# Refining an antibody Fv against an archaeal UPF0147 protein

The surface covered by this antibody is formed by two helical stretches, one near each end of the target's sequence. The first is rich in acidic and amide side chains, and the two together supply several hydrophobic ones. The target is a UPF0147 family protein from a Candidatus Woesearchaeota archaeon, and the sequence shown may be one domain of it.

Target sequence: MVGKKQVDQVIEFLSDLKEESGVPKNVKSKIQEIINSLHDRSDISIKINKALTNLEEIADDANMQSYTRTQIWNVISLLEKLAC

Starting heavy and light variable domains: VH: QVQLQQPGAELVKPGASVKLSCKASGYTFTSYIMHWVKQRPGHGLEWIGEIDLEEGTVNYNEKIQKKATLTADKSSSTAFMQLSSLTSEDSAVYYCARSRLSTFGDVWGAGTTVTVSS VL: DILLTQSPAILSVSPGERVSFSCRASQSVYFFLHWYQQRTNGSPRLLIKYAPGLHSGIPSRFSGSGSGTDFTLSINSVESEDIANYYCQQGGFDRVTFGSGTKLEIK

Folding the sequences together gives this model.
Amino acid sequence: MVGKKQVDQVIEFLSDLKEESGVPKNVKSKIQEIINSLHDRSDISIKINKALTNLEEIADDANMQSYTRTQIWNVISLLEKLAC
Amino acid sequence: QVQLQQPGAELVKPGASVKLSCKASGYTFTSYIMHWVKQRPGHGLEWIGEIDLEEGTVNYNEKIQKKATLTADKSSSTAFMQLSSLTSEDSAVYYCARSRLSTFGDVWGAGTTVTVSS
Amino acid sequence: DILLTQSPAILSVSPGERVSFSCRASQSVYFFLHWYQQRTNGSPRLLIKYAPGLHSGIPSRFSGSGSGTDFTLSINSVESEDIANYYCQQGGFDRVTFGSGTKLEIK
């Protein structure tokens, strides 16, 4: 169901997103922490659930631009589907 | 420098087969997936299939008539597509493109123009 | 299969104008939407990956946006070298599909 390839696709997307113009430094750092947790050698399901917890936390960040927030929710939605 | 080298043209007769090559250089061949894409004159881009060069797994576009067989030679870093039972509808430019995660092609060959003519 | 509908088929603009290309997917592709430029007699060139991701070496006048089913490629100031066909493409879980393309012309 969920494989290393899908996790690597999310990592690649998040790496691009954090470098977008207008992303605040605190949001960039939080996205990097999520990327680091997805690189963890834990079971894929553990990585996904940890990433979901962290993504949901930053999705409430008031400093985030509307576009960036929408993309964070898209990652959350995708990871929730993959976790099933 | 990352490159995918394809021969420029192939002239073939109806009913015959042709084997198209895509020689990779400048990167680790087996770390990427190779895609093949068809473009007929006046038409858009049509995905034919992909080969995972590490595992050897092949996936084809099931929505079109199967004409293609995808193979590779790891020792020469060359991907191949054999097209069989050619008709005039197979006259097109055929591209190879690499993809690390099977999402998008970041490097493309220049394409091989296949002309099927009696 | 996921159908990608690009509109309009032809865009005709003057140099320096902002232009936008539309791509609509028949079902959600999340952020797995990518954009290519193809000049006459050229091979496709990756411009945008993962909806907004500018590919390395692509001029900053190109940008992408959207998610789910509705996606946009934009050029904020069109240059003569931008005359080409533009294709959207989805891929990430299964089969790759391309949009029908939009031709950019300069008046």
């Amino acid at each position: 169901m969920v494989g290393k390839k899908q996790v690597d696709q999310v990592i690649e997307f998040l790496s691009d997103l954090k470098e977008e113009s207008g992303v605040p430094k605190n949001v960039k750092s939080k996205i990097q922490e999520i990327i680091n947790s997805l690189h963890d050698r834990s079971d894929i399901s553990i990585k996904i659930n940890k990433a979901l917890t962290n993504l949901e936390e930053i999705a409430d960040d008031a400093n985030m631009q509307s576009y960036t927030r929408t993309q964070i929710w898209n990652v959350i939605s995708l990871l929730e589907k993959l976790a099933c | 420098q990352v490159q995918l080298q394809q021969p420029g043209a192939e002239l073939v007769k109806p009913g015959a087969s042709v084997k198209l090559s895509c020689k990779a250089s400048g990167y680790t061949f087996t770390s990427y997936i190779m895609h093949w894409v068809k473009q007929r004159p006046g038409h858009g881009l049509e995905w034919i299939g992909e080969i995972d060069l590490e595992e050897g797994t092949v996936n084809y576009n099931e929505k079109i008539q199967k004409k293609a067989t995808l193979t590779a030679d790891k020792s020469s870093s060359t991907a191949f597509m054999q097209l069989s039972s050619l008709t005039s509808e197979d006259s097109a430019v055929y591209y190879c493109a690499r993809s690390r995660l099977s999402t998008f092609g970041d490097v493309w060959g220049a394409g091989t123009t296949v002309t099927v003519s009696s | 299969d996921i159908l990608l509908t690009q509109s309009p088929a032809i865009l005709s603009v003057s140099p320096g104008e902002r232009v936008s290309f539309s791509c609509r997917a028949s079902q959600s592709v999340y952020f797995f939407l990518h954009w290519y430029q193809q000049r006459t007699n050229g091979s496709p060139r990756l411009l945008i990956k993962y909806a907004p991701g500018l590919h390395s070496g692509i001029p900053s006048r190109f940008s992408g946006s959207g998610s789910g089913t509705d996606f946009t490629l934009s050029i904020n100031s069109v240059e003569s070298e931008d005359i080409a066909n533009y294709y959207c493409q989805q891929g990430g879980f299964d089969r790759v599909t391309f949009g029908s393309g939009t031709k950019l012309e300069i008046k």

Residues are numbered sequentially along each chain, not by an antibody numbering scheme. All structures and binding effects described here came from computation rather than measurement.

In the starting model, heavy CDR-H3 lay against target D8, Q9 and E12. The light chain's loops spread from target Q6, E12 and F13 across to V75, S77 and L78. Its framework also took part, with light K49 forming a salt bridge to target D16. Each variant was built on, and compared with, the baseline, meaning the best design up to that point.

## 1. Light F31->P

Light F31->P, in CDR-L1, was predicted to be severely damaging. The phenylalanine had rested on target F13, V75 and L78, a hydrophobic patch spanning both helical stretches. With proline, the complex could not be modelled with confidence, so no new contacts could be read. Proline has a much shorter reach and restricts the backbone, and either property could have unsettled the loop. The starting design remained the baseline.

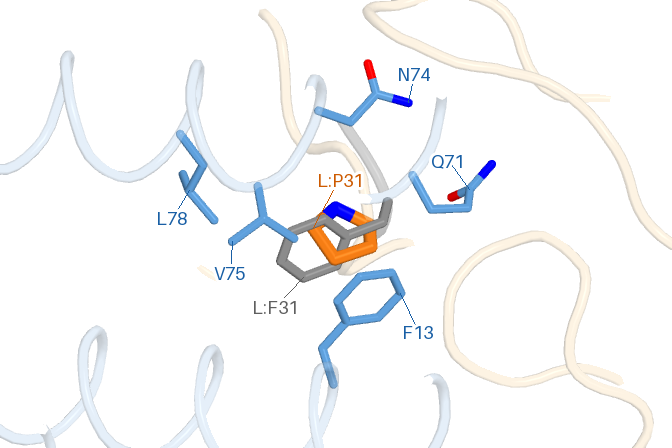
Light F31->P beside target F13, Q71, N74, V75 and L78, with the old side chain in gray, the new one in orange and target residues in blue. These views use one predicted model apiece and draw its polar contacts as dashes; the discussion ignores those that don't recur across predictions.

## 2. Heavy F104->L

The prediction for heavy F104->L, in CDR-H3, was that it would be highly damaging. The original ring only grazed target E12, and the leucine variant yielded no reliable binding arrangement. So marginal a contact does not explain the loss, although the ring may have helped to support the loop's shape. The change was dropped.

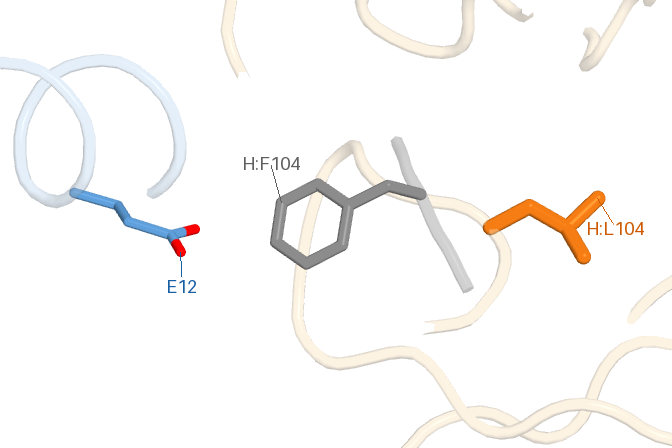
Heavy F104->L, shown with target E12.

## 3. Light G92->F

Placing a ring in CDR-L3 with light G92->F was predicted to be strongly advantageous. Glycine had offered only a backbone hydrogen bond to target Q9, whereas phenylalanine lay against target Q6 and L78. It plausibly filled open space between the helices, covering the leucine and the nonpolar part of the glutamine.

The antibody also shifted on the target. Heavy R100 came against target E12 and formed a salt bridge with D16, and the backbone of heavy L101 bonded to E12. In exchange, heavy L101 and T103 stopped packing against target Q9, and light Y30 left target S77. The benefit may therefore have come from the new placement as well as from the ring itself. This variant became the baseline.

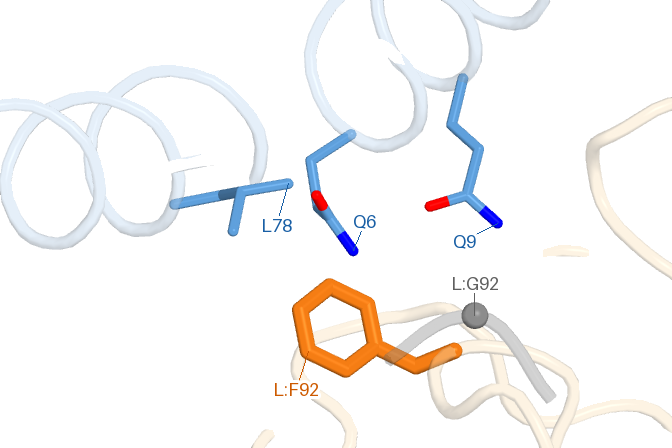
Light G92->F among target Q6, Q9 and L78.

## 4. Heavy I33->Y

Heavy I33->Y, in CDR-H1, was predicted to be damaging. Neither residue made lasting contact with the target, but the salt bridge from heavy R100 to target D16 disappeared. The larger tyrosine may have disturbed the neighboring CDR-H3 while offering the target nothing in return. Isoleucine was retained.

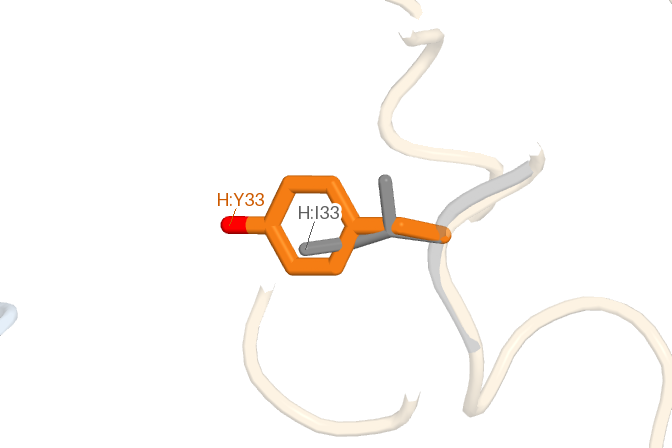
Heavy I33->Y, with the old binder laid onto the new pose and no target residue close enough to be drawn.

## 5. Light F92->L

For light F92->L, the computed effect was severely damaging. Leucine kept no stable hold on the target where the ring had covered Q6 and L78. The antibody shifted, and heavy R100 lost its contacts with target E12 and D16, as did the heavy L101 backbone with E12. Light Y30 returned to target S77 and light Y50 to E12, recalling the starting arrangement. Hydrophobicity alone was apparently insufficient here, and the baseline kept its phenylalanine.

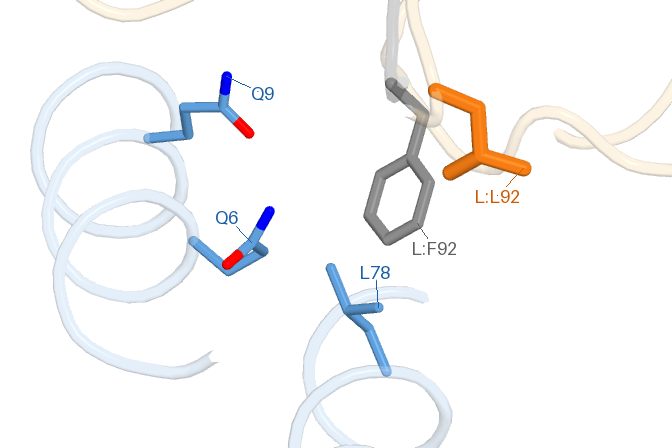
Light F92->L, drawn with target Q6, Q9 and L78.

## 6. Light Y50->F

Removing a hydroxyl from CDR-L2 through light Y50->F was predicted to be damaging. Tyrosine had leaned on target F13 while its backbone bonded to Q71. Phenylalanine touched target E12, F13 and D16 but lacked that bond. Light K49 gained a salt bridge to target D16 and light F92 gained contacts with Q6 and Q9, while heavy R100 lost E12 and D16 and light Y30 lost K81.

A hydroxyl may suit this polar border of the hydrophobic patch, although it had no steady hydrogen bond to the target in the baseline. The change was not kept.

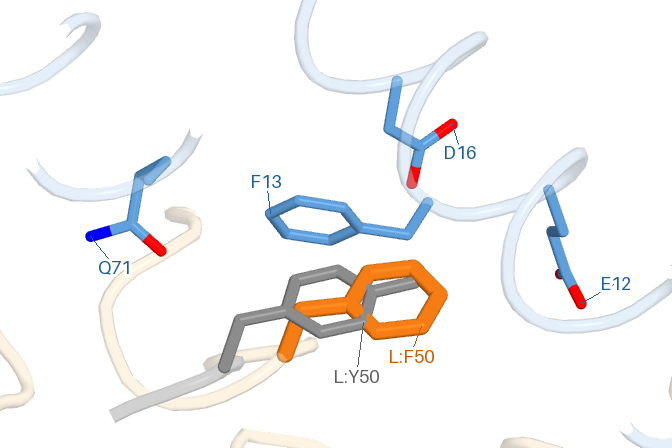
Light Y50->F next to target E12, F13, D16 and Q71.

## 7. Light Y50->S

Light Y50->S was expected to be very damaging. The small serine scarcely reached target F13, and the backbone bond to Q71 was gone. As the antibody moved, light P52 also left target Q71 and heavy R100 lost its salt bridge to D16. A hydroxyl without the ring seemed unable to supply the bulk needed against target F13. Tyrosine stayed.

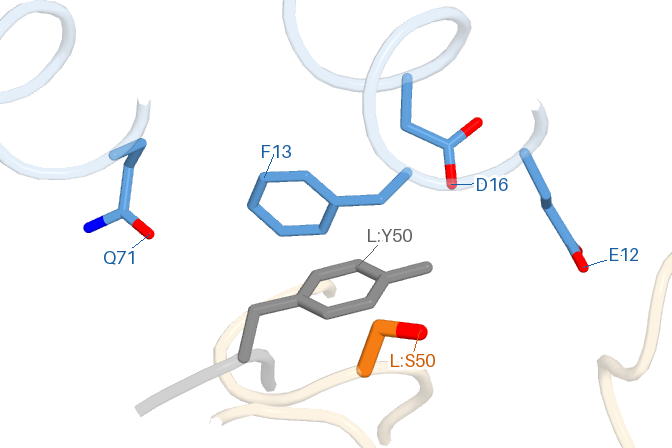
Light Y50->S, with target E12, F13, D16 and Q71 displayed.

## 8. Light Y50->L

An aliphatic substitution, light Y50->L, was predicted to be damaging. Leucine preserved both the packing on target F13 and the backbone bond to Q71, and light F93 even added a backbone bond to target K5. The contacts therefore do not account for the decline. Taken together, the substitutions suggested that bulk limited the harm, while tyrosine's combination of ring and hydroxyl fitted best. The baseline was unchanged.

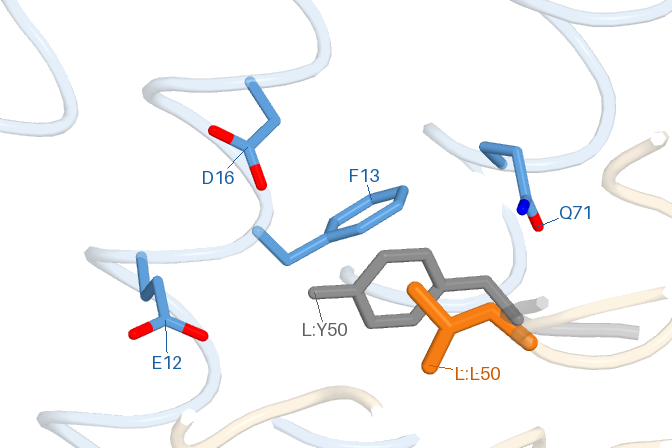
Light Y50->L in the neighborhood of target E12, F13, D16 and Q71.

## 9. Heavy R100->Y

Heavy R100->Y, in CDR-H3, emerged from the prediction as severely damaging. Arginine had lain along target E12 and paired its charge with D16, whereas tyrosine found no persistent contact. Heavy L101 and S102 also lost their hydrogen bonds to target E12. New contacts from heavy T103 to target Q9 and from light Y50 to E12 did not compensate. A long, positively charged side chain probably suited this acidic face and helped hold the loop against it. Arginine was kept.

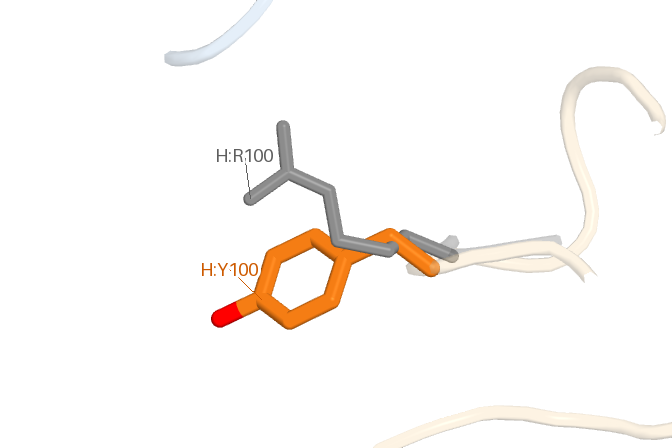
Heavy R100->Y, with the old binder superimposed on the new pose and no target residue near enough to show.

## 10. Light F92->I

The change light F92->I was predicted to be highly damaging. Isoleucine only brushed target L78 and no longer covered Q6. Heavy L101 and T103 settled against target Q9, but the heavy R100 salt bridge to D16 and the backbone bonds from heavy L101 and S102 to E12 were lost. Like leucine, isoleucine seemed to lack the reach and broad face needed to span this site. Phenylalanine remained in the baseline.

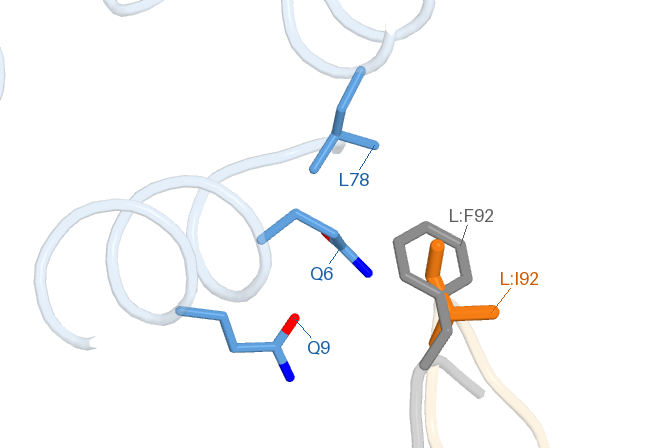
Light F92->I alongside target Q6, Q9 and L78.

## 11. Light D94->E

Lengthening an acidic CDR-L3 side chain with light D94->E was predicted to be tolerated, leaving the design about level with the baseline. Aspartate had formed a salt bridge with target K5, which glutamate only just touched. That particular bridge may have contributed little, as is common for charge pairs exposed to water, or the retained negative charge may have been enough. With no clear gain, the change was not carried forward.

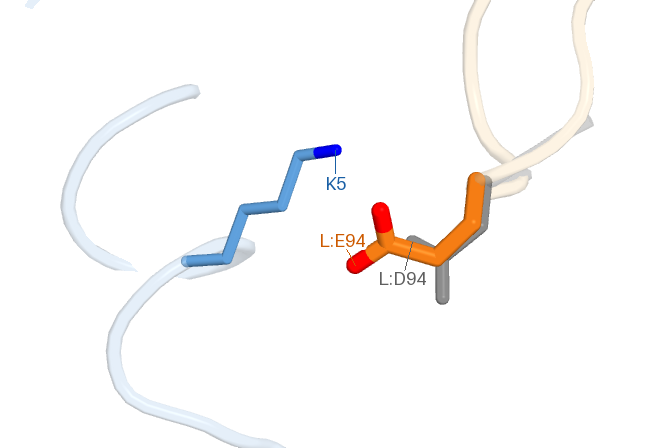
Light D94->E, shown with target K5.

## 12. Heavy L101->H

Heavy L101->H, in CDR-H3, had a damaging predicted effect. Histidine still lay against target D8 and E12 and kept the backbone bond to Q9, but it lost the one to E12. Heavy S102 traded its bonds to target E12 for one to Q9, heavy T103 picked up contacts with both, and heavy R100 lost its bridge to D16. Leucine may have fitted the nonpolar stems of the acidic side chains better than a polar ring did. It stayed in the baseline.

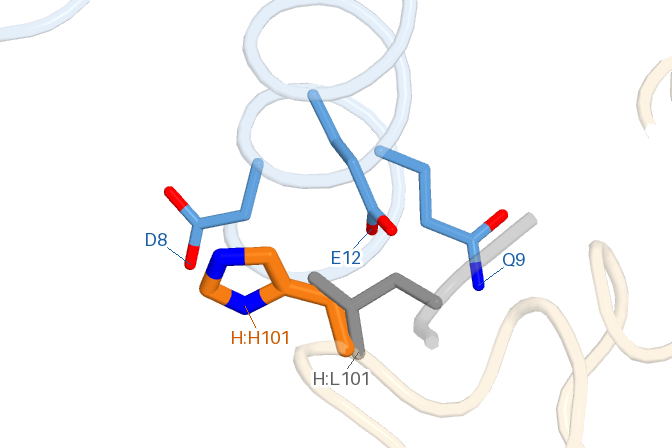
Heavy L101->H against target D8, Q9 and E12.

## 13. Light F32->I

In CDR-L1, light F32->I was predicted to be advantageous. Isoleucine packed against target Q9 and L78 just as phenylalanine had, so the visible differences lay elsewhere. Heavy T103 came against target Q9, heavy F104 against E12 and light Y30 against S77. Heavy L101 lost its backbone bond to target Q9. Heavy R100 gave up packing on E12 and bridging to D16, and its salt bridge in this design was with E12.

The smaller side chain may have let the surrounding loops settle more comfortably, particularly since light F92 also contacted target L78. This variant became the baseline, carrying light G92->F + F32->I.

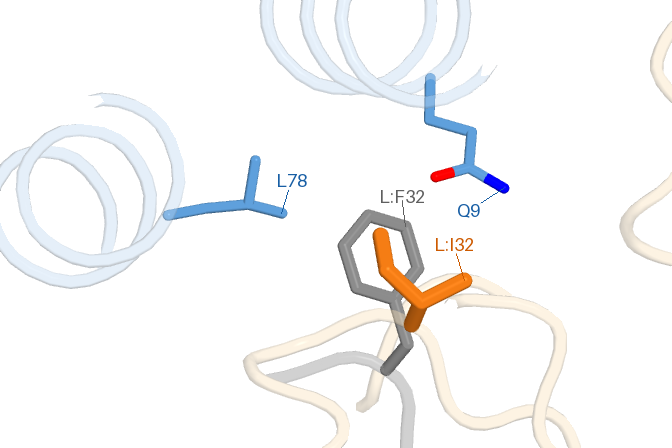
Light F32->I beside target Q9 and L78.

## 14. Heavy T103->I

Heavy T103->I, in CDR-H3, was computed to be severely damaging. Threonine had nestled against target Q9, while isoleucine made no consistent contact. Heavy S102 gained a hydrogen bond to target E12, but heavy R100 lost its salt bridge there, light F31 left target V10 and light I32 left L78. The larger, wholly nonpolar side chain may have fitted poorly in this polar setting, with consequences for both chains. The change was discarded.

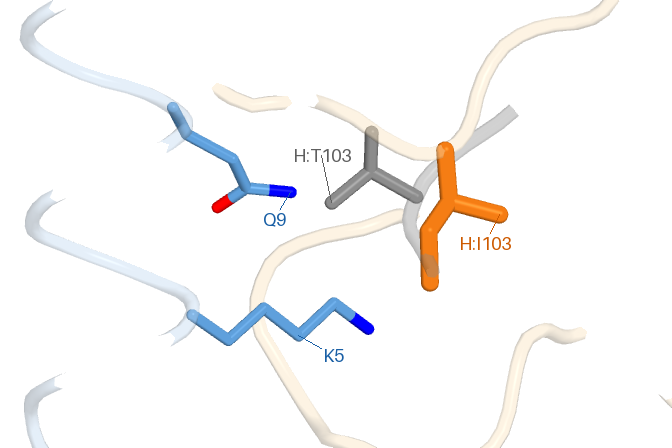
Heavy T103->I, drawn with target K5 and Q9.

## 15. Light F31->P

Applied to the current baseline, light F31->P was again predicted to be highly damaging. Phenylalanine now covered target V10, F13, N74, V75 and L78, of which proline retained only F13 and N74. Light I32 also lost target L78, light Y50 lost its packing on Q9, and light G91 lost its backbone bond to K5. A salt bridge from heavy E50 to target K5 and packing of light F92 on Q9 did not offset this. The uncovered valines and leucine supported the idea that this patch needs a large hydrophobic side chain, and phenylalanine was retained.

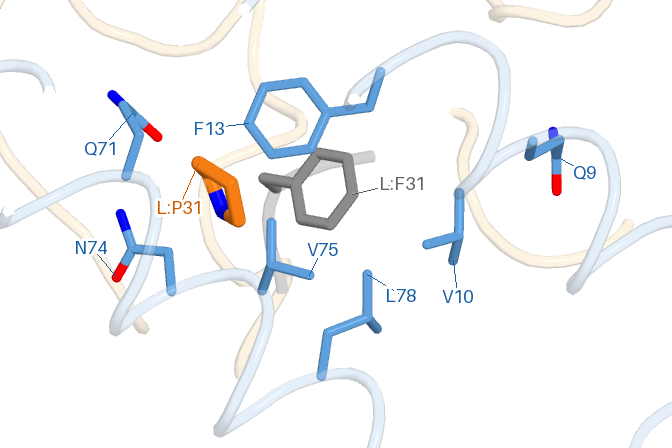
Light F31->P surrounded by target Q9, V10, F13, Q71, N74, V75 and L78.

## 16. Light G91->N

The prediction marked light G91->N, in CDR-L3, as damaging. Asparagine kept glycine's backbone bonds to target K5 and Q9 but added no contact of its own. In CDR-H3, heavy T103 stopped packing on target Q9 and heavy F104 on E12. Instead, heavy S102 leaned on Q9, and both S102 and T103 bonded to E12. A side chain here may have crowded the adjacent heavy loop, so glycine stayed.

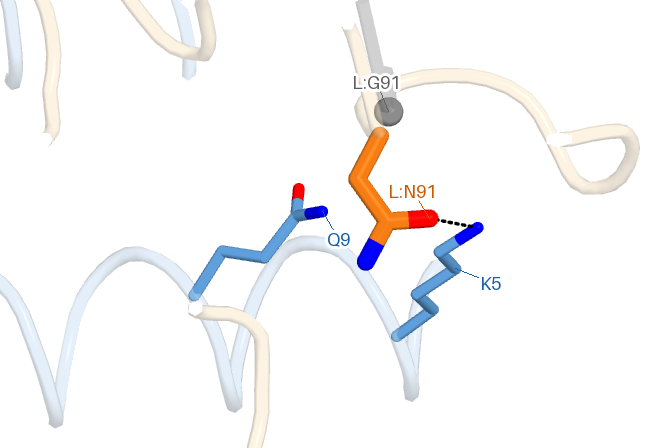
Light G91->N with target K5 and Q9.

## The resulting design

The best design overall was variant 13, containing light G92->F + F32->I and an unchanged heavy chain. It was predicted to be strongly advantageous relative to the start, and its interface was modelled with confidence.

Final sequences: VH: QVQLQQPGAELVKPGASVKLSCKASGYTFTSYIMHWVKQRPGHGLEWIGEIDLEEGTVNYNEKIQKKATLTADKSSSTAFMQLSSLTSEDSAVYYCARSRLSTFGDVWGAGTTVTVSS VL: DILLTQSPAILSVSPGERVSFSCRASQSVYFILHWYQQRTNGSPRLLIKYAPGLHSGIPSRFSGSGSGTDFTLSINSVESEDIANYYCQQGFFDRVTFGSGTKLEIK

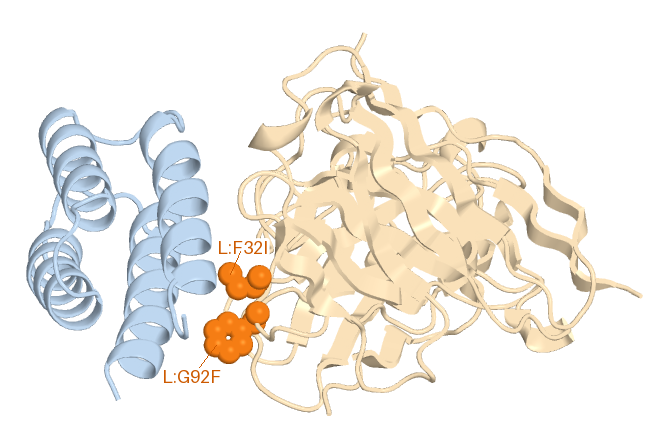
The whole final complex, with the target in pale blue, the binder in pale orange and the side chains that differ from the start as orange spheres.

## What this target wants from a binder

The predictions favored large hydrophobic side chains where the target's helical stretches meet. Light F31 covered the patch formed by target V10, F13, V75 and L78, and light F92 spanned target Q6 and L78. Nearby, light position 32 did better with a compact isoleucine than with another ring. Tyrosine was preferred at light position 50, where it packed against target Q9, E12 and F13 and hydrogen-bonded to E12 in the final model.

Along the acidic face, the models favored arginine at heavy position 100, leucine at 101, threonine at 103 and phenylalanine at 104. In the final design, heavy R100 paired with target E12 and light K49 with target D16, so the arginine appeared to matter more than which acid it reached. The CDR-L3 backbone bonded to target K5, Q6 and Q9, with glycine preferred over asparagine at light position 91. Either acidic residue was acceptable at light position 94.

The predictions argued against proline at light position 31, glycine or aliphatic residues at light 92, and phenylalanine, leucine or especially serine at light 50. They also disfavored exchanging the charge of heavy R100 for a ring, putting histidine at heavy 101, shrinking heavy F104, and enlarging heavy T103 or I33. Even residues with little or no target contact were best treated with care, since they may hold the contacting loops in place.